The target was a Rieske (2Fe-2S) protein from Pseudomonadota.

Target sequence: MPDFKDVLPLDRIPPGKSTTVEVDGKTVALFNVDGTIHAIADACLHAGQSLGYGILQGKVVRCRAHGWRYDVTTGEIVGVPGSGVACYQARVENGQVQVAVA

Starting nanobody, numbered sequentially along the chain: QVQLQESGGGLVQPGGSLRLSCAASGSISSVNIMGWYRQTPGNQRELVATIDPYDEPRYADSLKGRFTISRENAENTVYLQMNSLKPEDTAIYYCKYLELGRRAGFEEYWGQGTQVTVSS

Co-folded model of the target and the binder:
Amino acid sequence: MPDFKDVLPLDRIPPGKSTTVEVDGKTVALFNVDGTIHAIADACLHAGQSLGYGILQGKVVRCRAHGWRYDVTTGEIVGVPGSGVACYQARVENGQVQVAVA
Amino acid sequence: QVQLQESGGGLVQPGGSLRLSCAASGSISSVNIMGWYRQTPGNQRELVATIDPYDEPRYADSLKGRFTISRENAENTVYLQMNSLKPEDTAIYYCKYLELGRRAGFEEYWGQGTQVTVSS
């Protein structure tokens, strides 16, 4: 049973933008890809740099520290299927972005 | 430079359980992803589960909570607890070690595989 929590208004994350929020003790990166919100764990696997403040192009975010790239729709490292950061469920309800981390 | 030793495979009846383990040795990096993949004849290896440097697991969607990956505190051994096994879980299970480099490079190491057979 997903336990969705409101995290921020949708209009604070327009298409092509990303940010970082705290949800149930976890730091989560949010990405608006063409109107769909995706949520992944915020810490880059290599050095912990925030992915929510990374460089988003399409569905790929690039970590600003060492250039690690992730598909934000799956959390996977680009080029390494099956390996990546946690991917969380996200949705929009009543103008609010909601995330379930558990 | 990294050697992987899998164990715990075998023959089990449907509904049964197995626990796989994979011990890594050699030049172990603290920044690694370990996990399990499986392969049936004529098919490519498919993801089962991985565990990242922060001990966060990731699972293939199709496994529906029947498998649990964990890592021992020493961080050189990962386990896959496999419950409610079905004939479709029959495969060679491979341990994988993925080392993450400082310049977005990576190296992959694979174990030799352990056979899991689920048959009545």
């Amino acid at each position: 049973m997903p336990d969705f929590k409101d995290v921020l208004p949708l209009d604070r994350i327009p298409p092509g933008k990303s940010t970082t929020v705290e949800v149930d003790g976890k730091t989560v990166a949010l990405f608006n890809v063409d109107g769909t919100i995706h949520a992944i764990a915020d810490a880059c696997l290599h050095a912990g740099q925030s992915l929510g403040y990374g460089i988003l192009q399409g569905k790929v975010v690039r970590c600003r520290a060492h250039g690690w790239r992730y598909d934000v729709t799956t959390g996977e490292i680009v080029g390494v299927p099956g390996s990546g950061v946690a991917c969380y469920q996200a949705r929009v309800e009543n103008g609010q972005v909601q995330v379930a981390v558990a | 430079q990294v050697q992987l030793q899998e164990s715990g495979g075998g023959l089990v009846q449907p509904g049964g359980s197995l626990r796989l383990s994979c011990a890594a040795s050699g030049s172990i990096s603290s920044v690694n992803i370990m996990g399990w993949y499986r392969q049936t004849p004529g098919n490519q290896r498919e993801l089962v589960a991985t565990i990242d440097p922060y001990d966060e697991p990731r699972y293939a969607d199709s496994l529906k909570g029947r498998f649990t990956i964990s890592r021992e505190n020493a961080e050189n051994t990962v386990y896959l607890q496999m419950n409610s096994l079905k004939p479709e879980d029959t495969a060679i299970y491979y341990c994988k070690y993925l080392e993450l480099g400082r310049r977005a490079g990576f190296e992959e190491y694979w174990g030799q595989g352990t056979q899991v057979t689920v048959s009545s």

All structures and changes in binding described here were computed, not measured.

## Mutant 1: Y54L and K96L

Y54L with K96L amounted to a predicted downgrade from the starting design, the first incumbent. In CDR2, Tyr54 had packed on target Leu45 and hydrogen-bonded to the target's Cys44 backbone, while CDR3's Lys96 only grazed the target. The mutant could not be placed reliably, perhaps because leucine offered less surface than the ring.

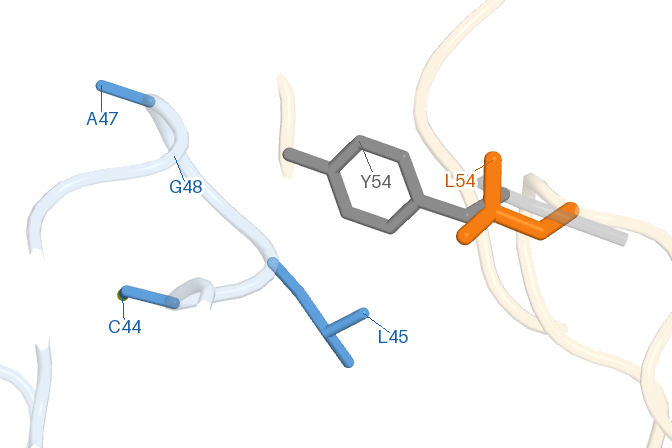
Y54L near target Cys44 and Leu45, with the old side chain gray, the new one orange and target residues blue. Only one of the repeated predictions is pictured each time, with dashes for its possible hydrogen bonds; a bond that most other predictions lack is treated as absent in the text.

## Mutant 2: G101Y and A104F

Set against the incumbent, the G101Y and A104F mutant was inferior in predicted binding. The backbone of CDR3's Gly101 had hydrogen-bonded to target His46 and Trp68, and Ala104 had rested on that tryptophan. No dependable pose emerged, suggesting too little room for both new rings.

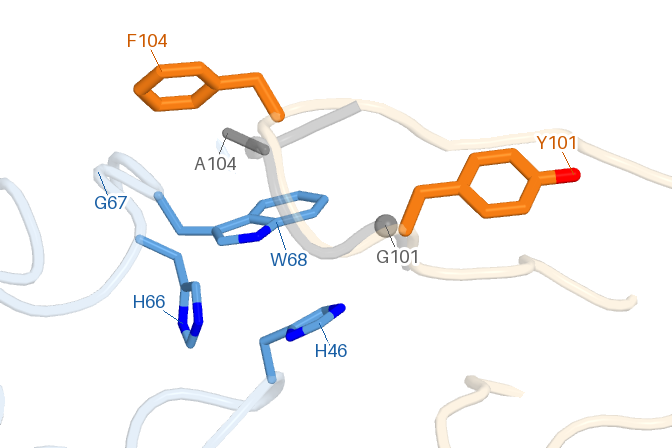
G101Y and A104F beside target His46, His66 and Trp68.

## Mutant 3: E56W and G105W

With E56W and G105W, the binder was expected to bind less strongly. CDR2's Glu56 had formed a salt bridge with target Lys26, and CDR3's Gly105 had brushed target Trp68. The binding mode became uncertain, possibly through the bulk of the tryptophans.

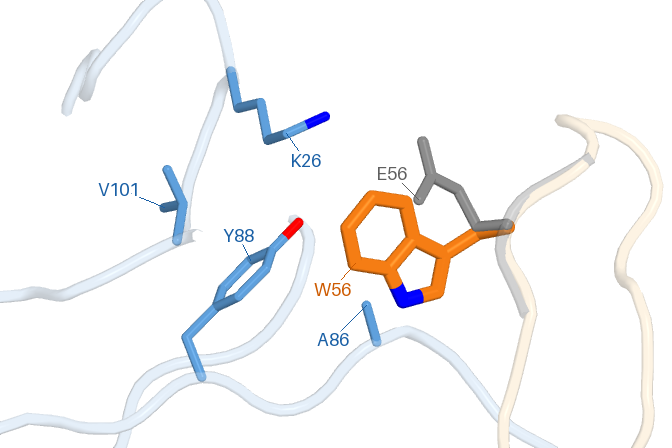
E56W near target Lys26, Ala86 and Tyr88.

## Mutant 4: I33V and Y54P

When I33V and Y54P were modeled, the complex was destabilized. Ile33 in CDR1 had packed on target Leu45 and Ser83, and Tyr54 shared that leucine. Shrinking both probably left it poorly covered, although no trustworthy structure was available to confirm this.

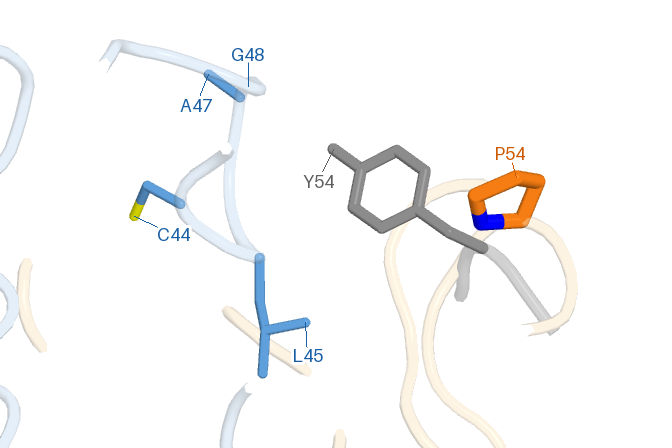
Y54P beside target Cys44 and Leu45.

## Mutant 5: D52N and L100D

D52N with L100D was a neutral change for predicted binding and was not kept. In CDR2, Asn52 packed on target Leu45 as the aspartate had, and added a hydrogen bond to the target's Gly84 backbone. In CDR3, Asp100 gave up the leucine's contact with target Leu45 but hydrogen-bonded to target His46 and Trp68. The binder's Gly101 lost its bonds to that same pair and Glu56 lost its salt bridge, so gains and losses may have canceled.

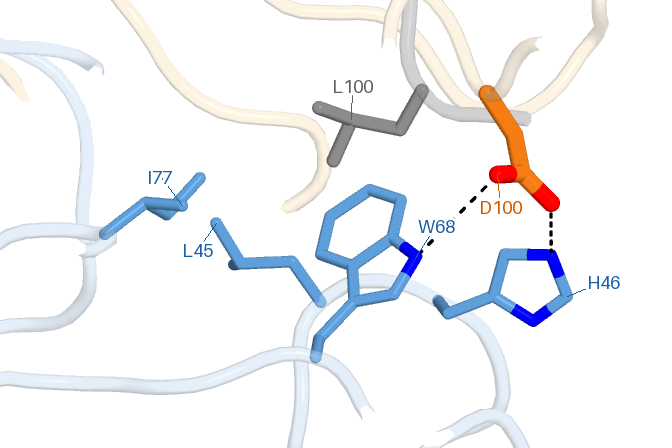
L100D among target Leu45, His46, Trp68 and Ile77.

## Mutant 6: I33K and P53M

The I33K and P53M mutant fell below the incumbent in predicted binding. Binder Pro53 had only skimmed target Leu45, whereas Ile33 had packed against it. No convincing pose was found, plausibly because lysine brought a charge to a hydrophobic contact.

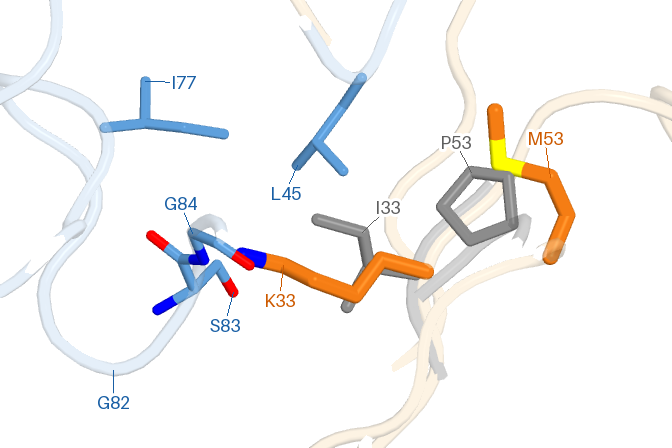
I33K and P53M, laid onto the earlier design's pose, near target Leu45 and Ser83.

## Mutant 7: V31F and I33F

Given V31F and I33F, the binder was predicted to hold the target more weakly. These CDR1 residues had lain against the target, Val31 on His46 and Ile33 on Leu45 and Ser83. The pose was left unresolved, and the phenylalanines may have been too large.

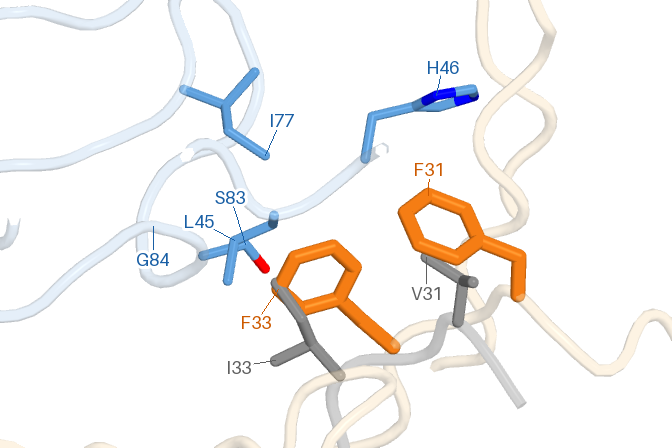
V31F and I33F near target Leu45, His46 and Ser83.

## Mutant 8: E56T and R103Y

Modeling E56T and R103Y left the complex about as stable, and the incumbent stayed. Binder Thr56 made no lasting contact, and Tyr103 grazed target His66 as the arginine had. The salt bridge to target Lys26 and Tyr54's bond to target Cys44 both vanished, suggesting that neither was essential.

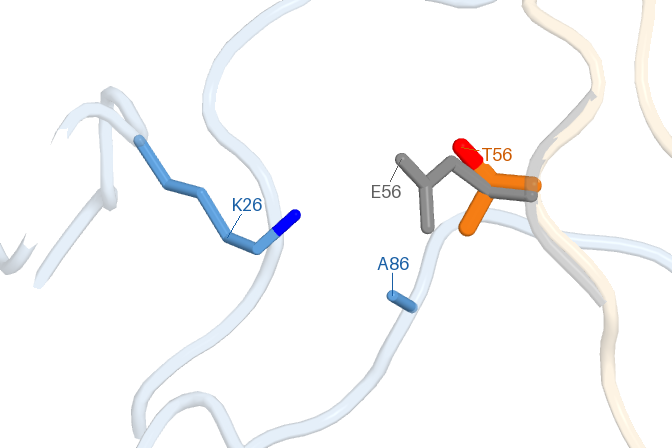
E56T near target Lys26 and Ala86.

## Mutant 9: E56K and G101R

E56K with G101R was neutral for predicted binding and was set aside. The salt bridge and Tyr54's hydrogen bond disappeared again. Binder Arg101 kept the backbone bond to target Trp68 but not to His46, and neighboring Arg102 gained packing on target His66. Position 101 could apparently take a long, flexible side chain.

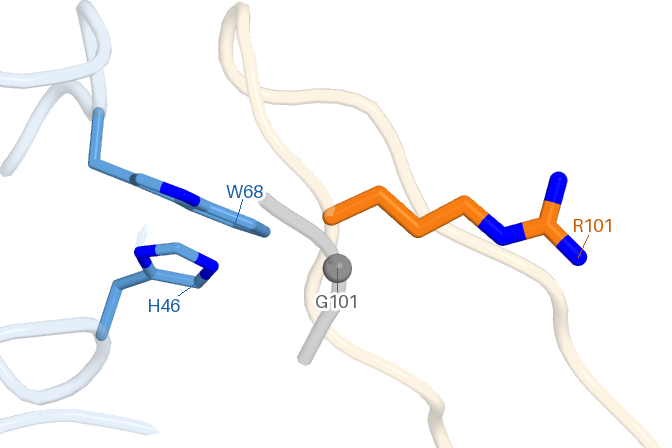
G101R beside target His46 and Trp68.

## Mutant 10: V31N and R102T

Compared with the incumbent, the V31N and R102T mutant had poorer predicted binding. Binder Val31 and Arg102 had both packed on target His46. The mutant had no well-defined placement, perhaps because that histidine lost support from both loops.

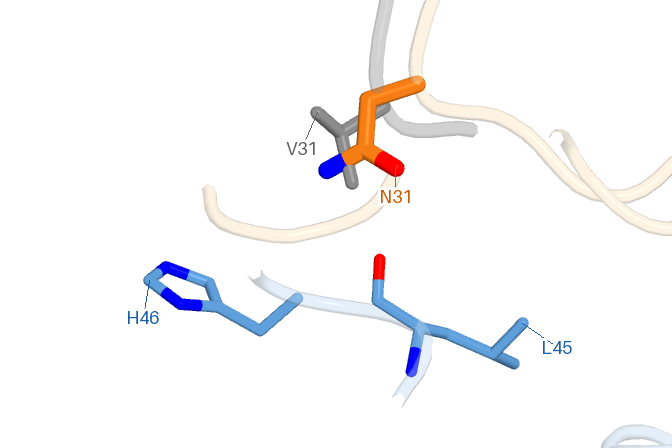
V31N near target Leu45 and His46.

## Mutant 11: R58L and L100R

Carrying R58L and L100R, the binder was expected to bind less well. CDR2's Arg58 had hydrogen-bonded to the backbone of target Thr74 and Val85, which a leucine side chain cannot do. Leu100 had packed on target Leu45 and Trp68. Either loss could explain the lack of a credible pose.

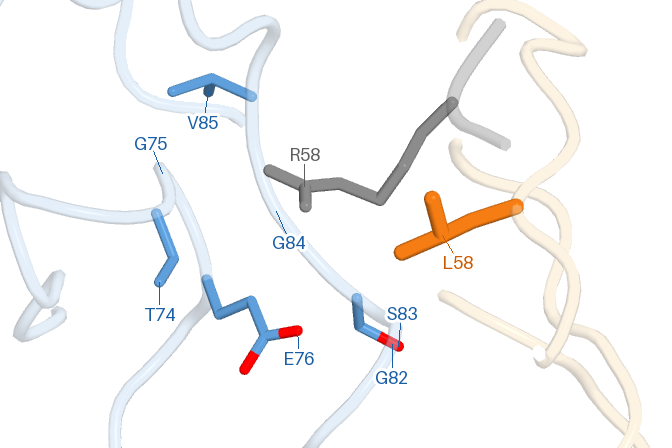
R58L near target Thr74, Gly75 and Val85.

## Mutant 12: T50D and Y54S

When T50D and Y54S were modeled, the complex weakened and its geometry became doubtful. CDR2's Thr50 had hydrogen-bonded to the backbone of target Gly82. Aspartate would make a poor donor there, and serine probably could not replace Tyr54's packing on target Leu45.

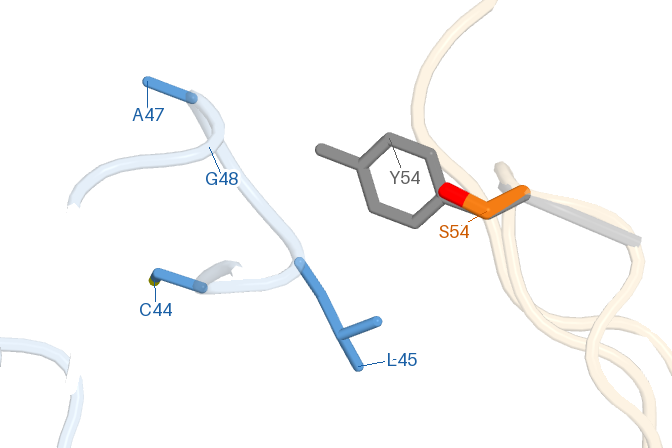
Y54S, laid onto the earlier design's pose, near target Cys44 and Leu45.

## Mutant 13: V31A and D52N

V31A with D52N was a large upgrade to predicted binding and became the incumbent. Binder Ala31 still packed on target His46, and Asn52 again bonded to the target's Gly84 backbone, its amide supplying a donor that aspartate lacked. Binder Glu56 left target Lys26 to pack on Ala86 and bond to its backbone. Arg58 gained packing on target Ser83, while Leu98 lost target Val80. D52N had brought no net gain alongside L100D, so its partner seemed to matter, but neither mutation was tested alone.

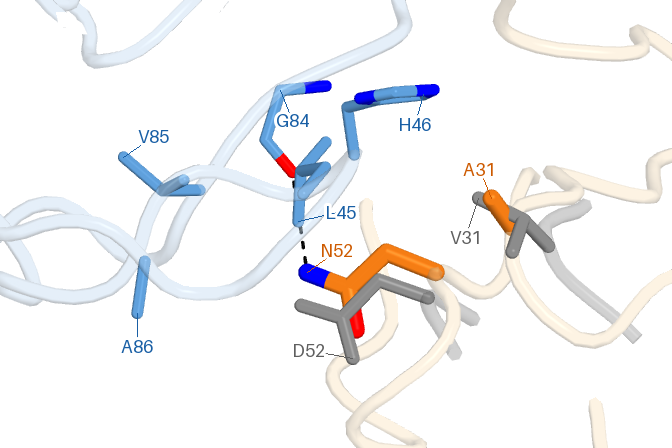
V31A and D52N with target Leu45, His46, Gly84 and Ala86.

## Mutant 14: E56Q and F106Y

Against the new incumbent, the E56Q and F106Y mutant was superior in predicted binding and replaced it. Binder Gln56 kept both interactions with target Ala86, which evidently needed no charge. CDR3's Tyr106 packed on target Trp68 and Val80 as the phenylalanine had. Binder Leu98 regained Val80, while Pro53 eased off target Leu45 and Tyr54 lost its bond to target Cys44. These shifts did not clearly explain the gain.

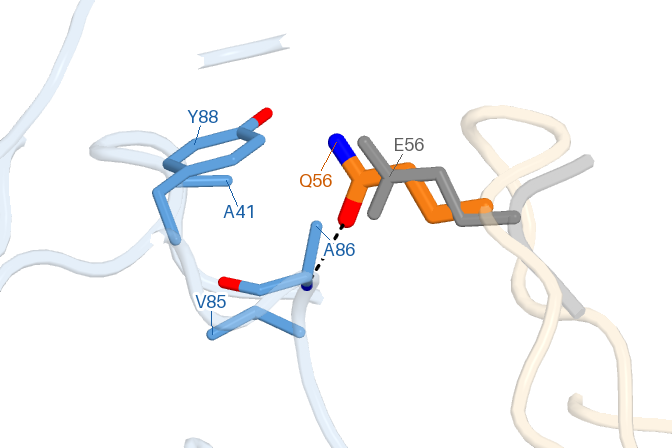
E56Q beside target Val85, Ala86 and Tyr88.

## Mutant 15: A31G and N52T

With A31G and N52T, the binder was predicted to bind far less strongly. Lacking alanine's methyl, Gly31 hardly reached target His46. Thr52 stayed on target Leu45 but lost the bond to Gly84, probably being too short. The two losses could not be weighed separately.

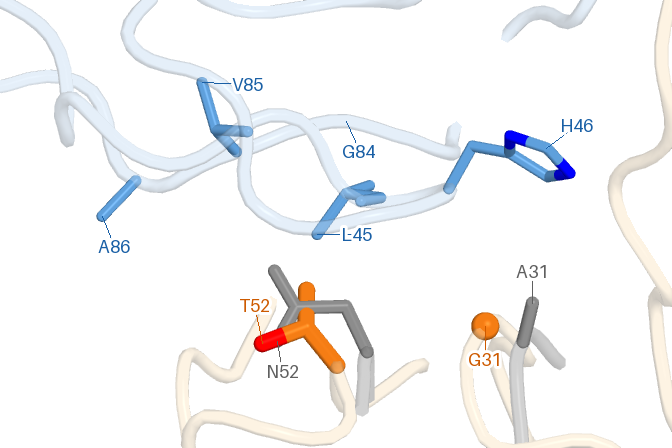
A31G and N52T near target Leu45, His46 and Gly84.

## Mutant 16: P53G and Y106I

Modeling P53G and Y106I left stability essentially unchanged, and neither was adopted. Binder Gly53 lost the proline's faint contact with target Leu45, and Ile106 kept target Trp68 but not Val80. An aromatic ring at 106 therefore seemed optional.

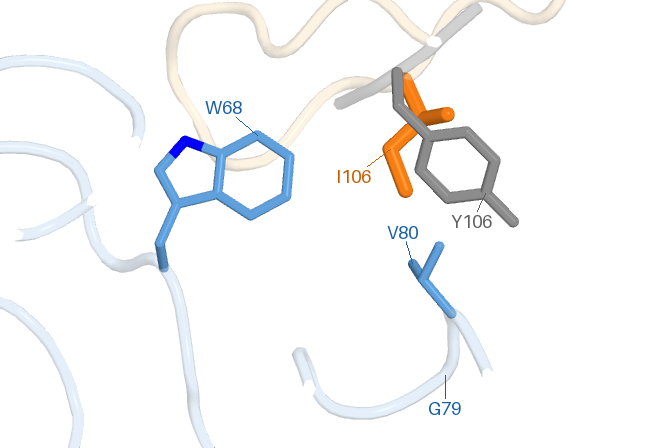
Y106I near target Trp68 and Val80.

## Mutant 17: N52Y and R102E

N52Y with R102E was a large downgrade to predicted binding, leaving no reliable pose. Tyrosine probably fitted badly where binder Asn52 had met target Leu45 and Gly84. Glutamate also reversed the charge of Arg102, which in the incumbent packed on target His66.

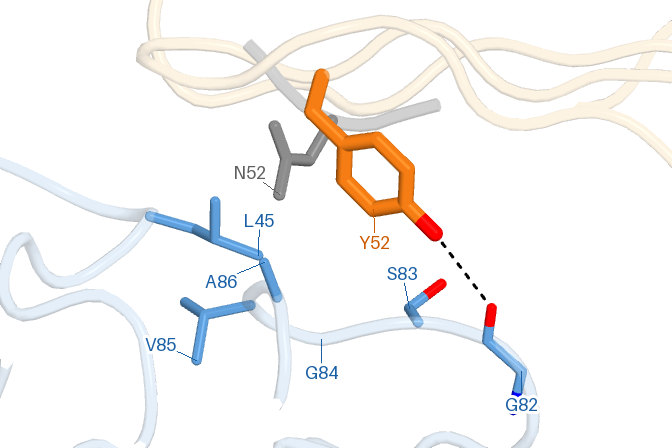
N52Y near target Leu45 and Gly84.

## Mutant 18: N52I and Y54R

The N52I and Y54R mutant trailed the incumbent in predicted binding and adopted a different pose. Binder Ile52 packed on target Leu45 and Trp68, without the Gly84 bond. Where Tyr54 had covered target Ala43 and Leu45, Arg54 lay along Leu45 through Gly48 and made a backbone-to-backbone bond with Leu45. The new contacts apparently did not repay those lost.

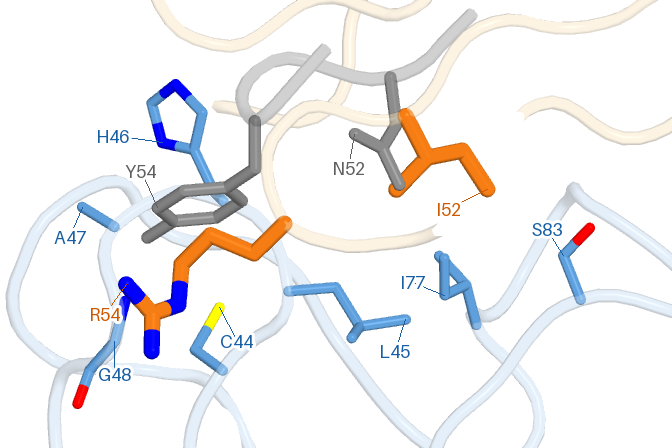
N52I and Y54R near target Leu45, His46 and Gly48, with the old binder laid onto the new pose.

## Mutant 19: D55N and G105T

With D55N and G105T, the binder was expected to bind more strongly, and both were kept. Neither aspartate nor asparagine at CDR2 position 55 made steady contact, and Thr105 only brushed target Trp68, as glycine had. The contacts left the improvement unexplained.

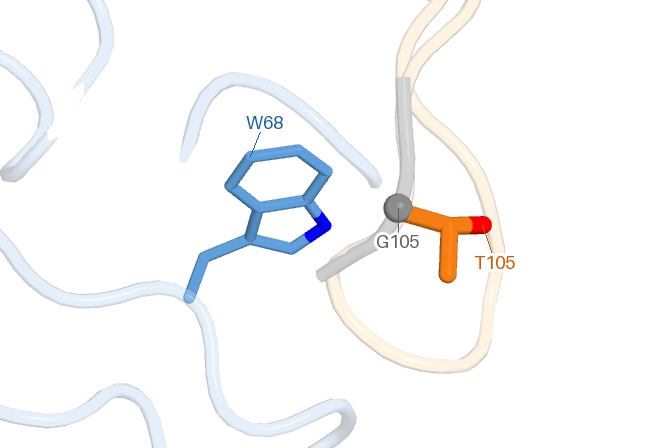
G105T beside target Trp68.

## What the predictions favored

Mutant 19 was the best overall, combining V31A, D52N, D55N, E56Q, G105T and F106Y. Its modeled interface was well defined, and its predicted binding far exceeded the starting design's.

Final sequence: QVQLQESGGGLVQPGGSLRLSCAASGSISSANIMGWYRQTPGNQRELVATINPYNQPRYADSLKGRFTISRENAENTVYLQMNSLKPEDTAIYYCKYLELGRRATYEEYWGQGTQVTVSS

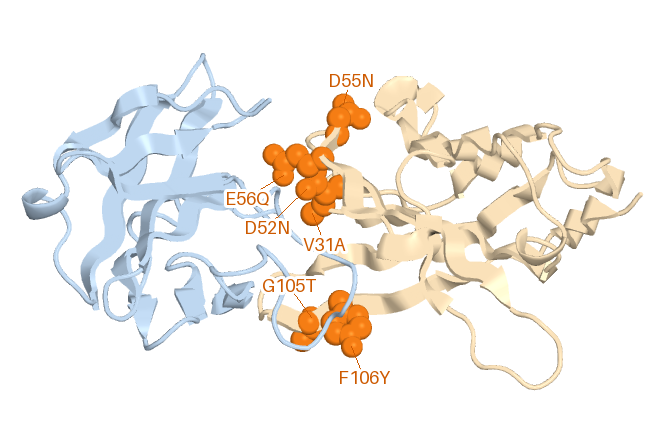
The final complex, with the target pale blue, the binder pale orange and side chains differing from the start as orange spheres.

Because mutations came in pairs, preferences at single positions remained inferences. The predictions favored close packing around target Leu45 and His46, from a small alanine at binder position 31, isoleucine at 33, tyrosine at 54 and leucine at 100. Every mutant altering 33 or 54 fared worse.

The target's exposed backbone favored hydrogen-bond donors from CDR2: Thr50 for Gly82, Asn52 for Gly84, Gln56 for Ala86, and Arg58 for Thr74, Gly75 and Val85. The salt bridge to target Lys26 appeared dispensable.

In CDR3, the favored arrangement placed Leu100, the Gly101 backbone, Ala104 and a bulky residue at 106 against target Trp68. Leu98 covered target Val80, while Arg102 and the Ala104 backbone engaged target His66.

The predictions argued against paired large aromatics in CDR1 or at 101 and 104, glycine at 31, lysine at 33, and giving up Arg58 or Arg102. Above all, they disfavored replacing Asn52 with a side chain unable to keep its bond to target Gly84.